Researcher: The target is a YCII-related domain-containing protein from Bacillota, with this sequence: MKYFLIEGIVTHLEKMTEDMMKEHQEYTGGLMKEGKVLFSSLKNDMSTSVTVVRAEDEKIVWEFYKQEPFYLNDVLIYHISELQVHYHNPDIKNWF

The starting nanobody, numbered sequentially along its chain, is: EVQLVESGGGVVQPGGSLRLSCAASGFTFGDPSMSWVRQAPGKGPEWVSSISNKGDMTLYADSVKGRFTISRDNSKNTLYLQMNSLRPEDTALYYCAKEGPAFQENVEYSSQGTLVTVSS

Co-folded model of the target and the binder:
Amino acid sequence: MKYFLIEGIVTHLEKMTEDMMKEHQEYTGGLMKEGKVLFSSLKNDMSTSVTVVRAEDEKIVWEFYKQEPFYLNDVLIYHISELQVHYHNPDIKNWF
Amino acid sequence: EVQLVESGGGVVQPGGSLRLSCAASGFTFGDPSMSWVRQAPGKGPEWVSSISNKGDMTLYADSVKGRFTISRDNSKNTLYLQMNSLRPEDTALYYCAKEGPAFQENVEYSSQGTLVTVSS
């Protein structure tokens, strides 16, 4: 099991529609239901989403995000980086 | 403690206008993006609009584009929603949220809202 930083860099916010947001939530919600997302977030300036996920390899992560509605509609681009997790907080349930 | 207090709702005829306000306290208002969410009778929560922390980026639901304008005044710790050309389908309880559009389903910081009724 490997860990990945997913940065969604907003390039064309004006292209985003309510229907795309619903499709995005449904599409990415699958990873959340499978327990594969540690957290998902949006920077306060709305320029970049930041998500940490687990998967078997980067290819699986890219095959998923290549089909993501915001990516397909040129709303944002994704930058995917593998992480080595050295330390973690065992009480992460209490963060939020 | 985070507090968000909405105001400015009321009864208005179709085509009318209202300006909603959300007064914030208990956090540094200028740090987060902010959103408006509404809940119509018999429906689940619906995201309406979001604004970046500095106010320079805005996003709207398709149903309100061109009619509603989100804004913020960080010196007054206040979020606004200018609603023009109101329609009966805009009738809902409106509430503000501390966070961008990804948190519209977890609006725990405001449970009261302000009621907007659009009727002829």

Modeller: All the structures and binding effects here come from computation, not from measurement.

Researcher: What does N53S, in the binder's CDR2 loop, do?

Modeller: It is predicted to destabilize the complex. Binder N53 rests against target N44, and their backbones share a hydrogen bond. Serine could in principle keep that bond, but this design has no reliable pose, so I can only infer that the asparagine side chain matters too. The starting design remains the incumbent.

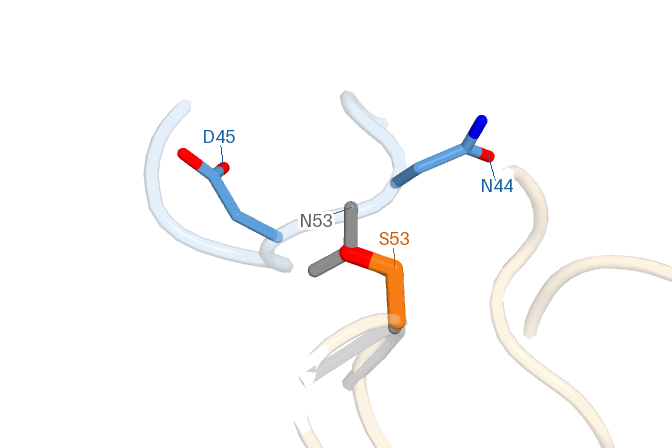
The N53S swap with target N44 and D45, showing the old side chain in gray, the new one in orange and target residues in blue. These views use one predicted model apiece and draw its polar contacts as dashes; the text goes by what most predictions agree on, which may be fewer bonds.

Researcher: How about S33G, in the binder's CDR1?

Modeller: The prediction is a less stable complex, so serine stays. Binder S33 lies against target M46. Glycine removes the side chain and loosens the backbone, either of which could hurt, though the design cannot be placed well enough to tell.

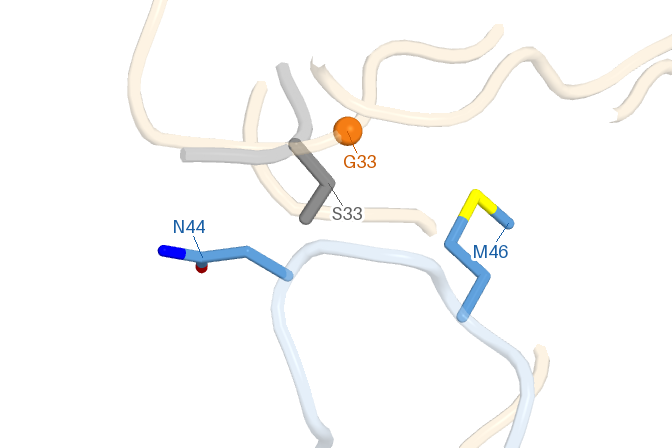
The S33G swap with target N44 and M46.

Researcher: And L59F, on the strand after CDR2?

Modeller: That swap is predicted to destabilize the complex and is dropped. Binder L59 sits in a hydrophobic patch formed by target L13, M16 and M46. Phenylalanine is also hydrophobic, but its rigid ring may fit the patch poorly. Its own contacts are uncertain.

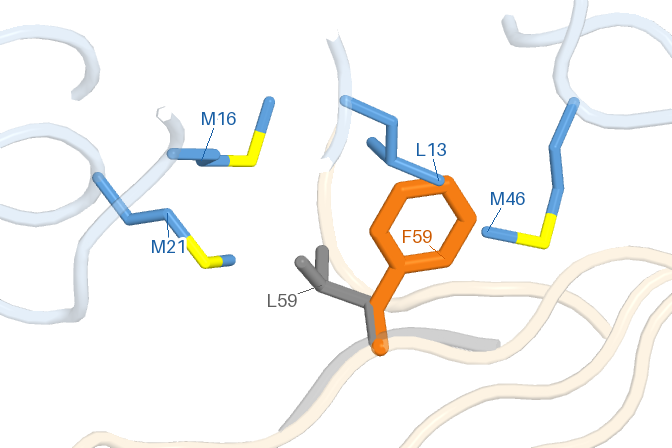
The L59F design laid onto the earlier pose, with target L13, M16, M21 and M46.

Researcher: What happens with N53T?

Modeller: Threonine is predicted to destabilize the complex greatly, and no dependable pose emerges. It branches right beside the backbone, which might distort the turn that binder N53 uses to hydrogen-bond with target N44. Neither small hydroxyl side chain stands in for asparagine, which is kept.

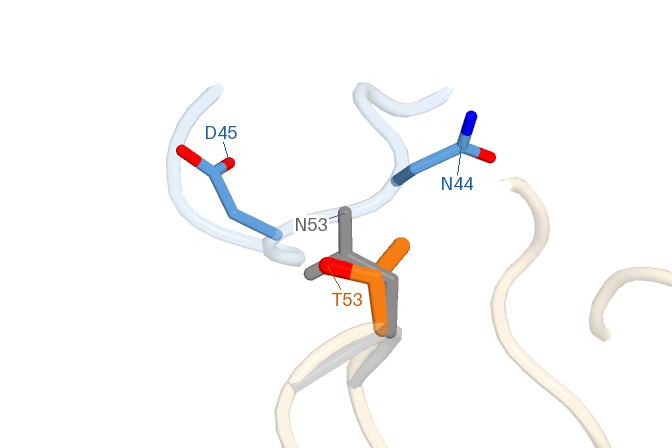
The N53T design overlaid on the earlier pose, with target N44 and D45.

Researcher: What about P32Y, in CDR1?

Modeller: It is predicted to stabilize the complex, and this design becomes the incumbent. Proline only grazes target N44, whereas tyrosine settles against it. Next door, binder S33 also gains a hydrogen bond and close contact with N44. The benefit could come from the ring, or from freeing the loop of proline's constraint.

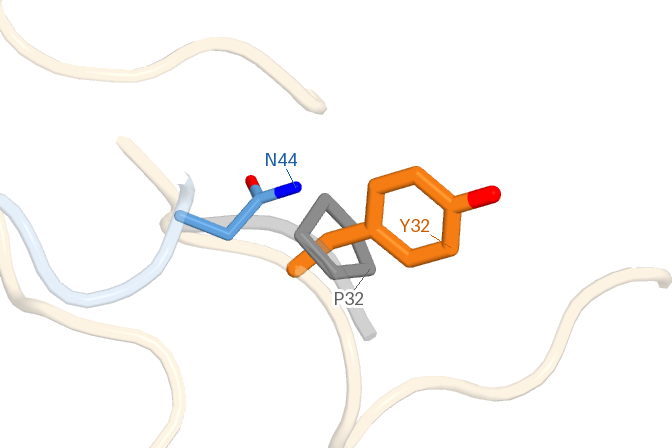
The P32Y swap with target N44.

Researcher: How does P101Y, in the binder's CDR3, fare?

Modeller: Predicted stability is about the same, so the incumbent keeps proline. Both residues lean on target L42. Elsewhere, binder M57 picks up a contact with target S47 while binder Y32 loses its packing against N44, and the larger ring brings no net gain.

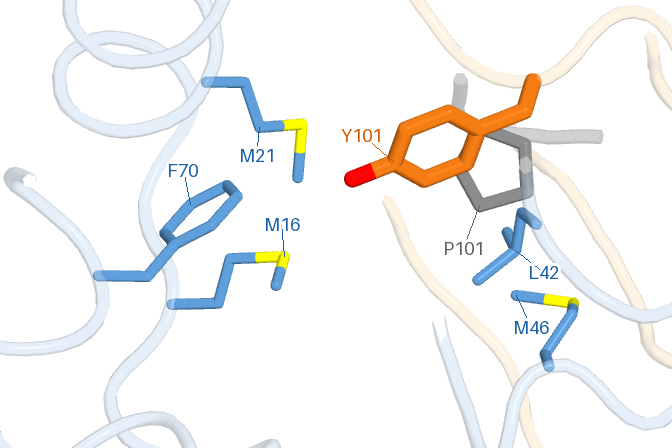
The P101Y swap with target M16, M21, L42, M46 and F70.

Researcher: And S52L, in CDR2?

Modeller: A large destabilization of the complex is predicted, and the swap is set aside. The binder's small S52 fits against target D45 and M46. Leucine may be too bulky for that space, although without a trustworthy pose the crowding is an inference.

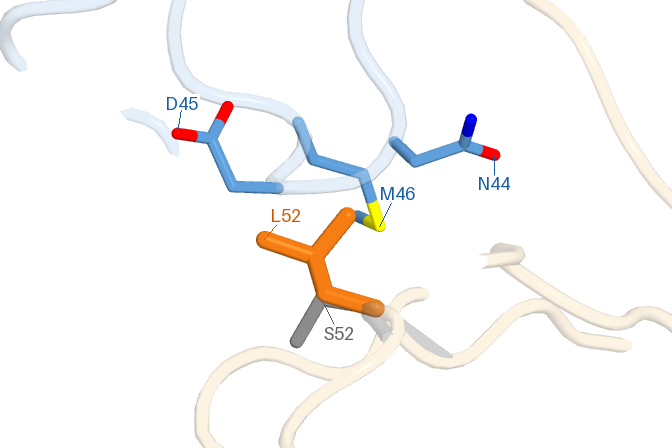
The S52L design laid onto the earlier pose, with target N44, D45 and M46.

Researcher: What does S52N do at the same position?

Modeller: It is predicted to destabilize the complex. Asparagine keeps the contacts with target D45 and M46 and even adds a hydrogen bond to the D45 backbone, so the contacts don't explain the loss. Taken with leucine, it suggests that this spot prefers a small residue. Serine stays.

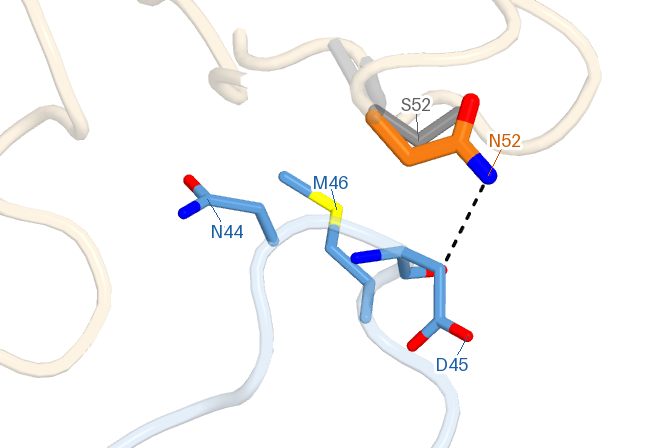
The S52N swap with target N44, D45 and M46.

Researcher: What about M57R, further along CDR2?

Modeller: Arginine is predicted to stabilize the complex, and it joins Y32 in the incumbent. Binder M57 touches target L13 and M46. R57 keeps both, reaches S47 and hydrogen-bonds to the M46 backbone. Its long hydrocarbon stem probably does methionine's job, while its tip supplies a hydrogen-bond donor that methionine's side chain lacks.

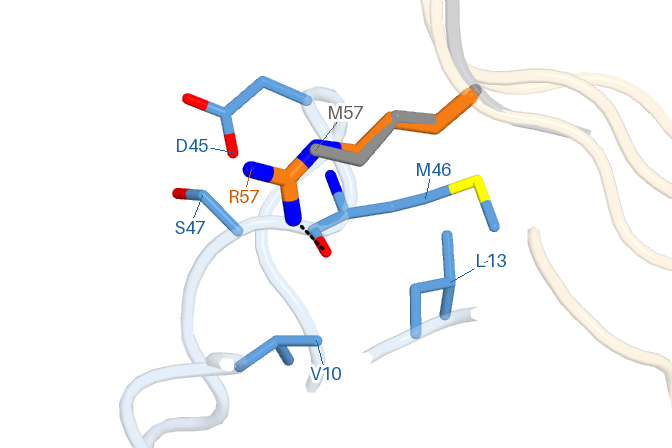
The M57R swap with target V10, L13, D45, M46 and S47.

Researcher: Back in CDR1, how does S33D do?

Modeller: It is predicted to destabilize the complex severely and is not kept. In the incumbent, binder S33 nestles against target N44, with hydrogen bonding that includes the backbone. Where aspartate would sit is unclear. Burying a negative charge is costly, and nearby target D45 might add repulsion.

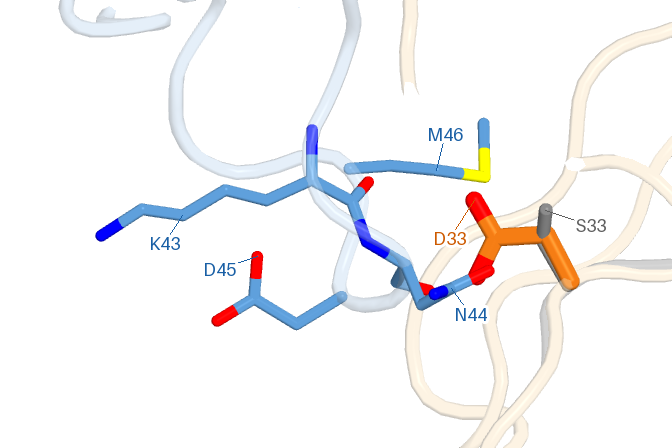
The S33D design overlaid on the earlier pose, with target K43, N44, D45 and M46.

Researcher: And I51S, at the start of CDR2?

Modeller: The complex is predicted to be about as stable as before. Isoleucine and serine each only brush target M46, which fits a position contributing little to the interface. The incumbent retains I51.

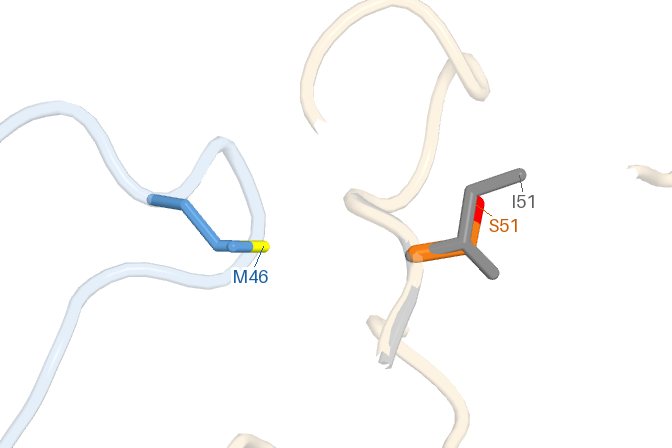
The I51S swap with target M46.

Researcher: What comes of S33M?

Modeller: This swap is predicted to stabilize the complex and is carried forward. Methionine gives up serine's side-chain hydrogen bond to target N44 but keeps the backbone one, and its contacts spread from N44 to L42 and M46. Binder L59 loses touch with M46 in the process. A flexible nonpolar chain reaching those hydrophobic target residues seems to outweigh the losses.

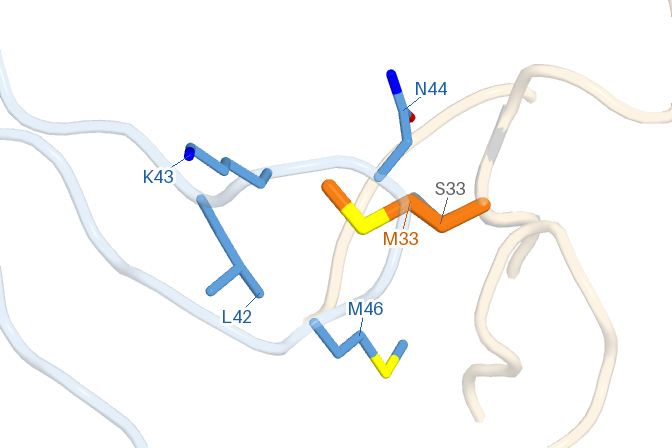
The S33M swap with target L42, K43, N44 and M46.

Researcher: How about Y32H beside it?

Modeller: Predicted stability hardly moves, and tyrosine stays. In this incumbent, binder Y32 only skims target N44, as does histidine. Binder F103 loses its contact with target K22 at no evident cost.

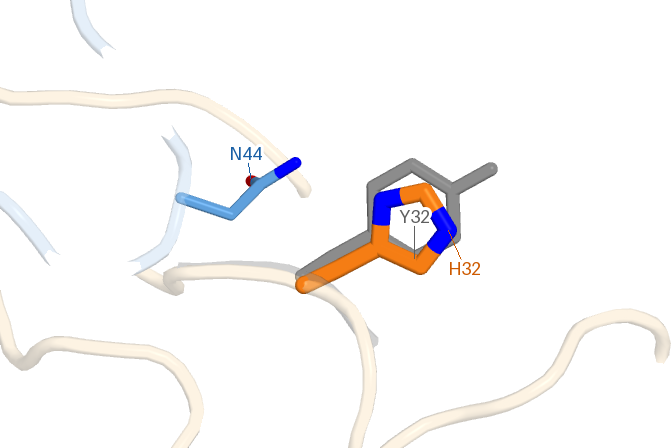
The Y32H swap with target N44.

Researcher: What does P101Q do in CDR3?

Modeller: Glutamine is predicted to destabilize the complex, so proline remains. Binder P101 rests on target L42, while glutamine finds no lasting partner, and binder F103 slips off target K22. Since tyrosine keeps the L42 contact and is tolerated, a ring's nonpolar surface may suit this site better than a flexible polar chain.

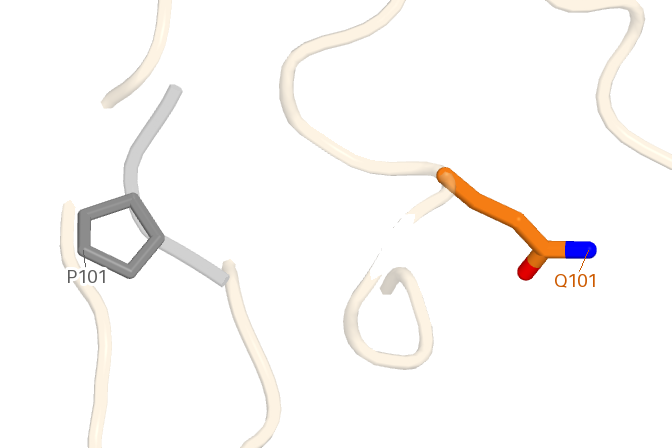
The P101Q swap, with the old binder laid onto the new pose.

Researcher: And Y32N?

Modeller: It leaves predicted stability essentially unchanged, and the incumbent stands. Asparagine, like tyrosine, makes only glancing contact with target N44, and binder F103 again parts from target K22. With histidine and asparagine both tolerated, the earlier gain at position 32 may owe more to removing proline than to adding tyrosine.

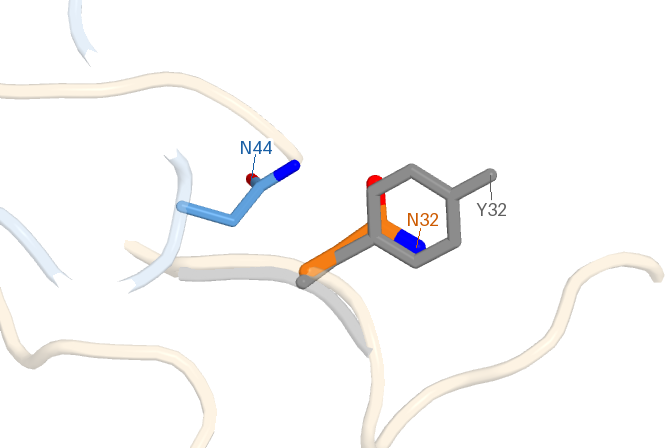
The Y32N swap with target N44.

Researcher: What happens with M33I?

Modeller: The swap is predicted to destabilize the complex, so methionine is kept. Isoleucine preserves the contacts with target L42, N44 and M46, including the backbone hydrogen bond to N44. The difference appears in CDR3, where binder F103 loses its packing against target K22 and Q25 and its backbone hydrogen bond to Q25. The branched side chain may shift how the binder sits against that helix.

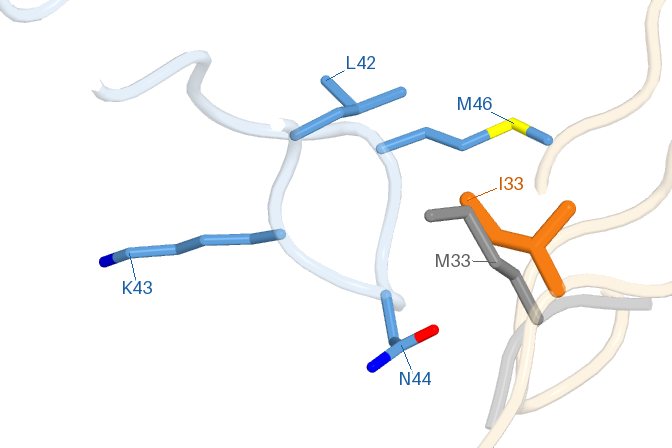
The M33I swap with target L42, K43, N44 and M46.

Researcher: How does A102H, in CDR3, fare?

Modeller: Histidine is predicted to stabilize the complex, making this design the incumbent. Binder A102 has no consistent target contact, whereas H102 just reaches target Q25. Binder D62 also gains contact with target E18. So light a touch at Q25 hardly explains the gain, and a small change in the binder's seating may contribute.

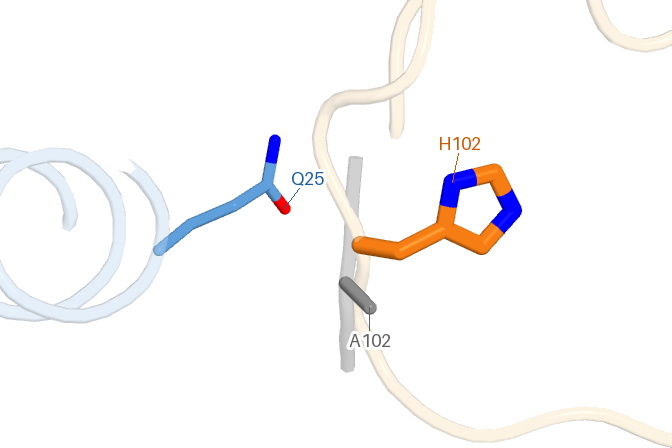
The A102H swap with target Q25.

Researcher: Which design is best overall?

Modeller: The one combining P32Y, S33M, M57R and A102H, which is predicted to form a far more stable complex than the starting design. Its sequence is: EVQLVESGGGVVQPGGSLRLSCAASGFTFGDYMMSWVRQAPGKGPEWVSSISNKGDRTLYADSVKGRFTISRDNSKNTLYLQMNSLRPEDTALYYCAKEGPHFQENVEYSSQGTLVTVSS

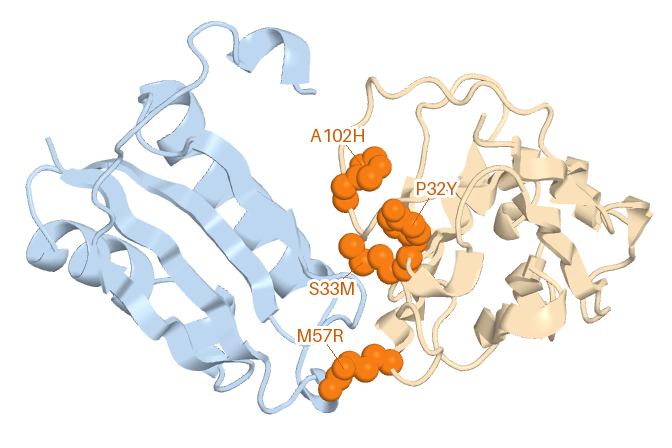
The whole final complex, with the target in pale blue, the binder in pale orange and side chains that differ from the start as orange spheres.

Researcher: So what does this target want from a binder?

Modeller: The predictions favor a binder that engages both the target's stretch from L42 to S47 and its neighboring helical surface. Along that stretch, they favor nonpolar packing combined with backbone hydrogen bonds. Binder position 33 does best with unbranched, flexible methionine, spanning target L42, N44 and M46. Position 52 suits a small serine, and 53 an asparagine paired backbone to backbone with target N44. Arginine at 57 covers target L13, M46 and S47 and bonds to the loop's backbone, at D45 in the final model.

On the helical side, the modelled contacts are largely hydrophobic. Binder L59 meets target L13 and the adjoining loop's M16, while binder W47 and P101 meet M21. Binder F103 lies across target E18, M21, K22 and Q25, with a backbone hydrogen bond to Q25. Binder D62 has a backbone hydrogen bond with target E18, despite sitting near the like charges of E18 and D19. No swap probes W47, D62 or F103, so their roles rest on contacts alone.

The predictions disfavor proline at binder position 32, glycine, aspartate or isoleucine at 33, leucine or asparagine at 52, serine or threonine at 53, phenylalanine at 59 and glutamine at 101. They prefer histidine to alanine at 102, and leave some freedom at 51 and, once proline is gone, at 32.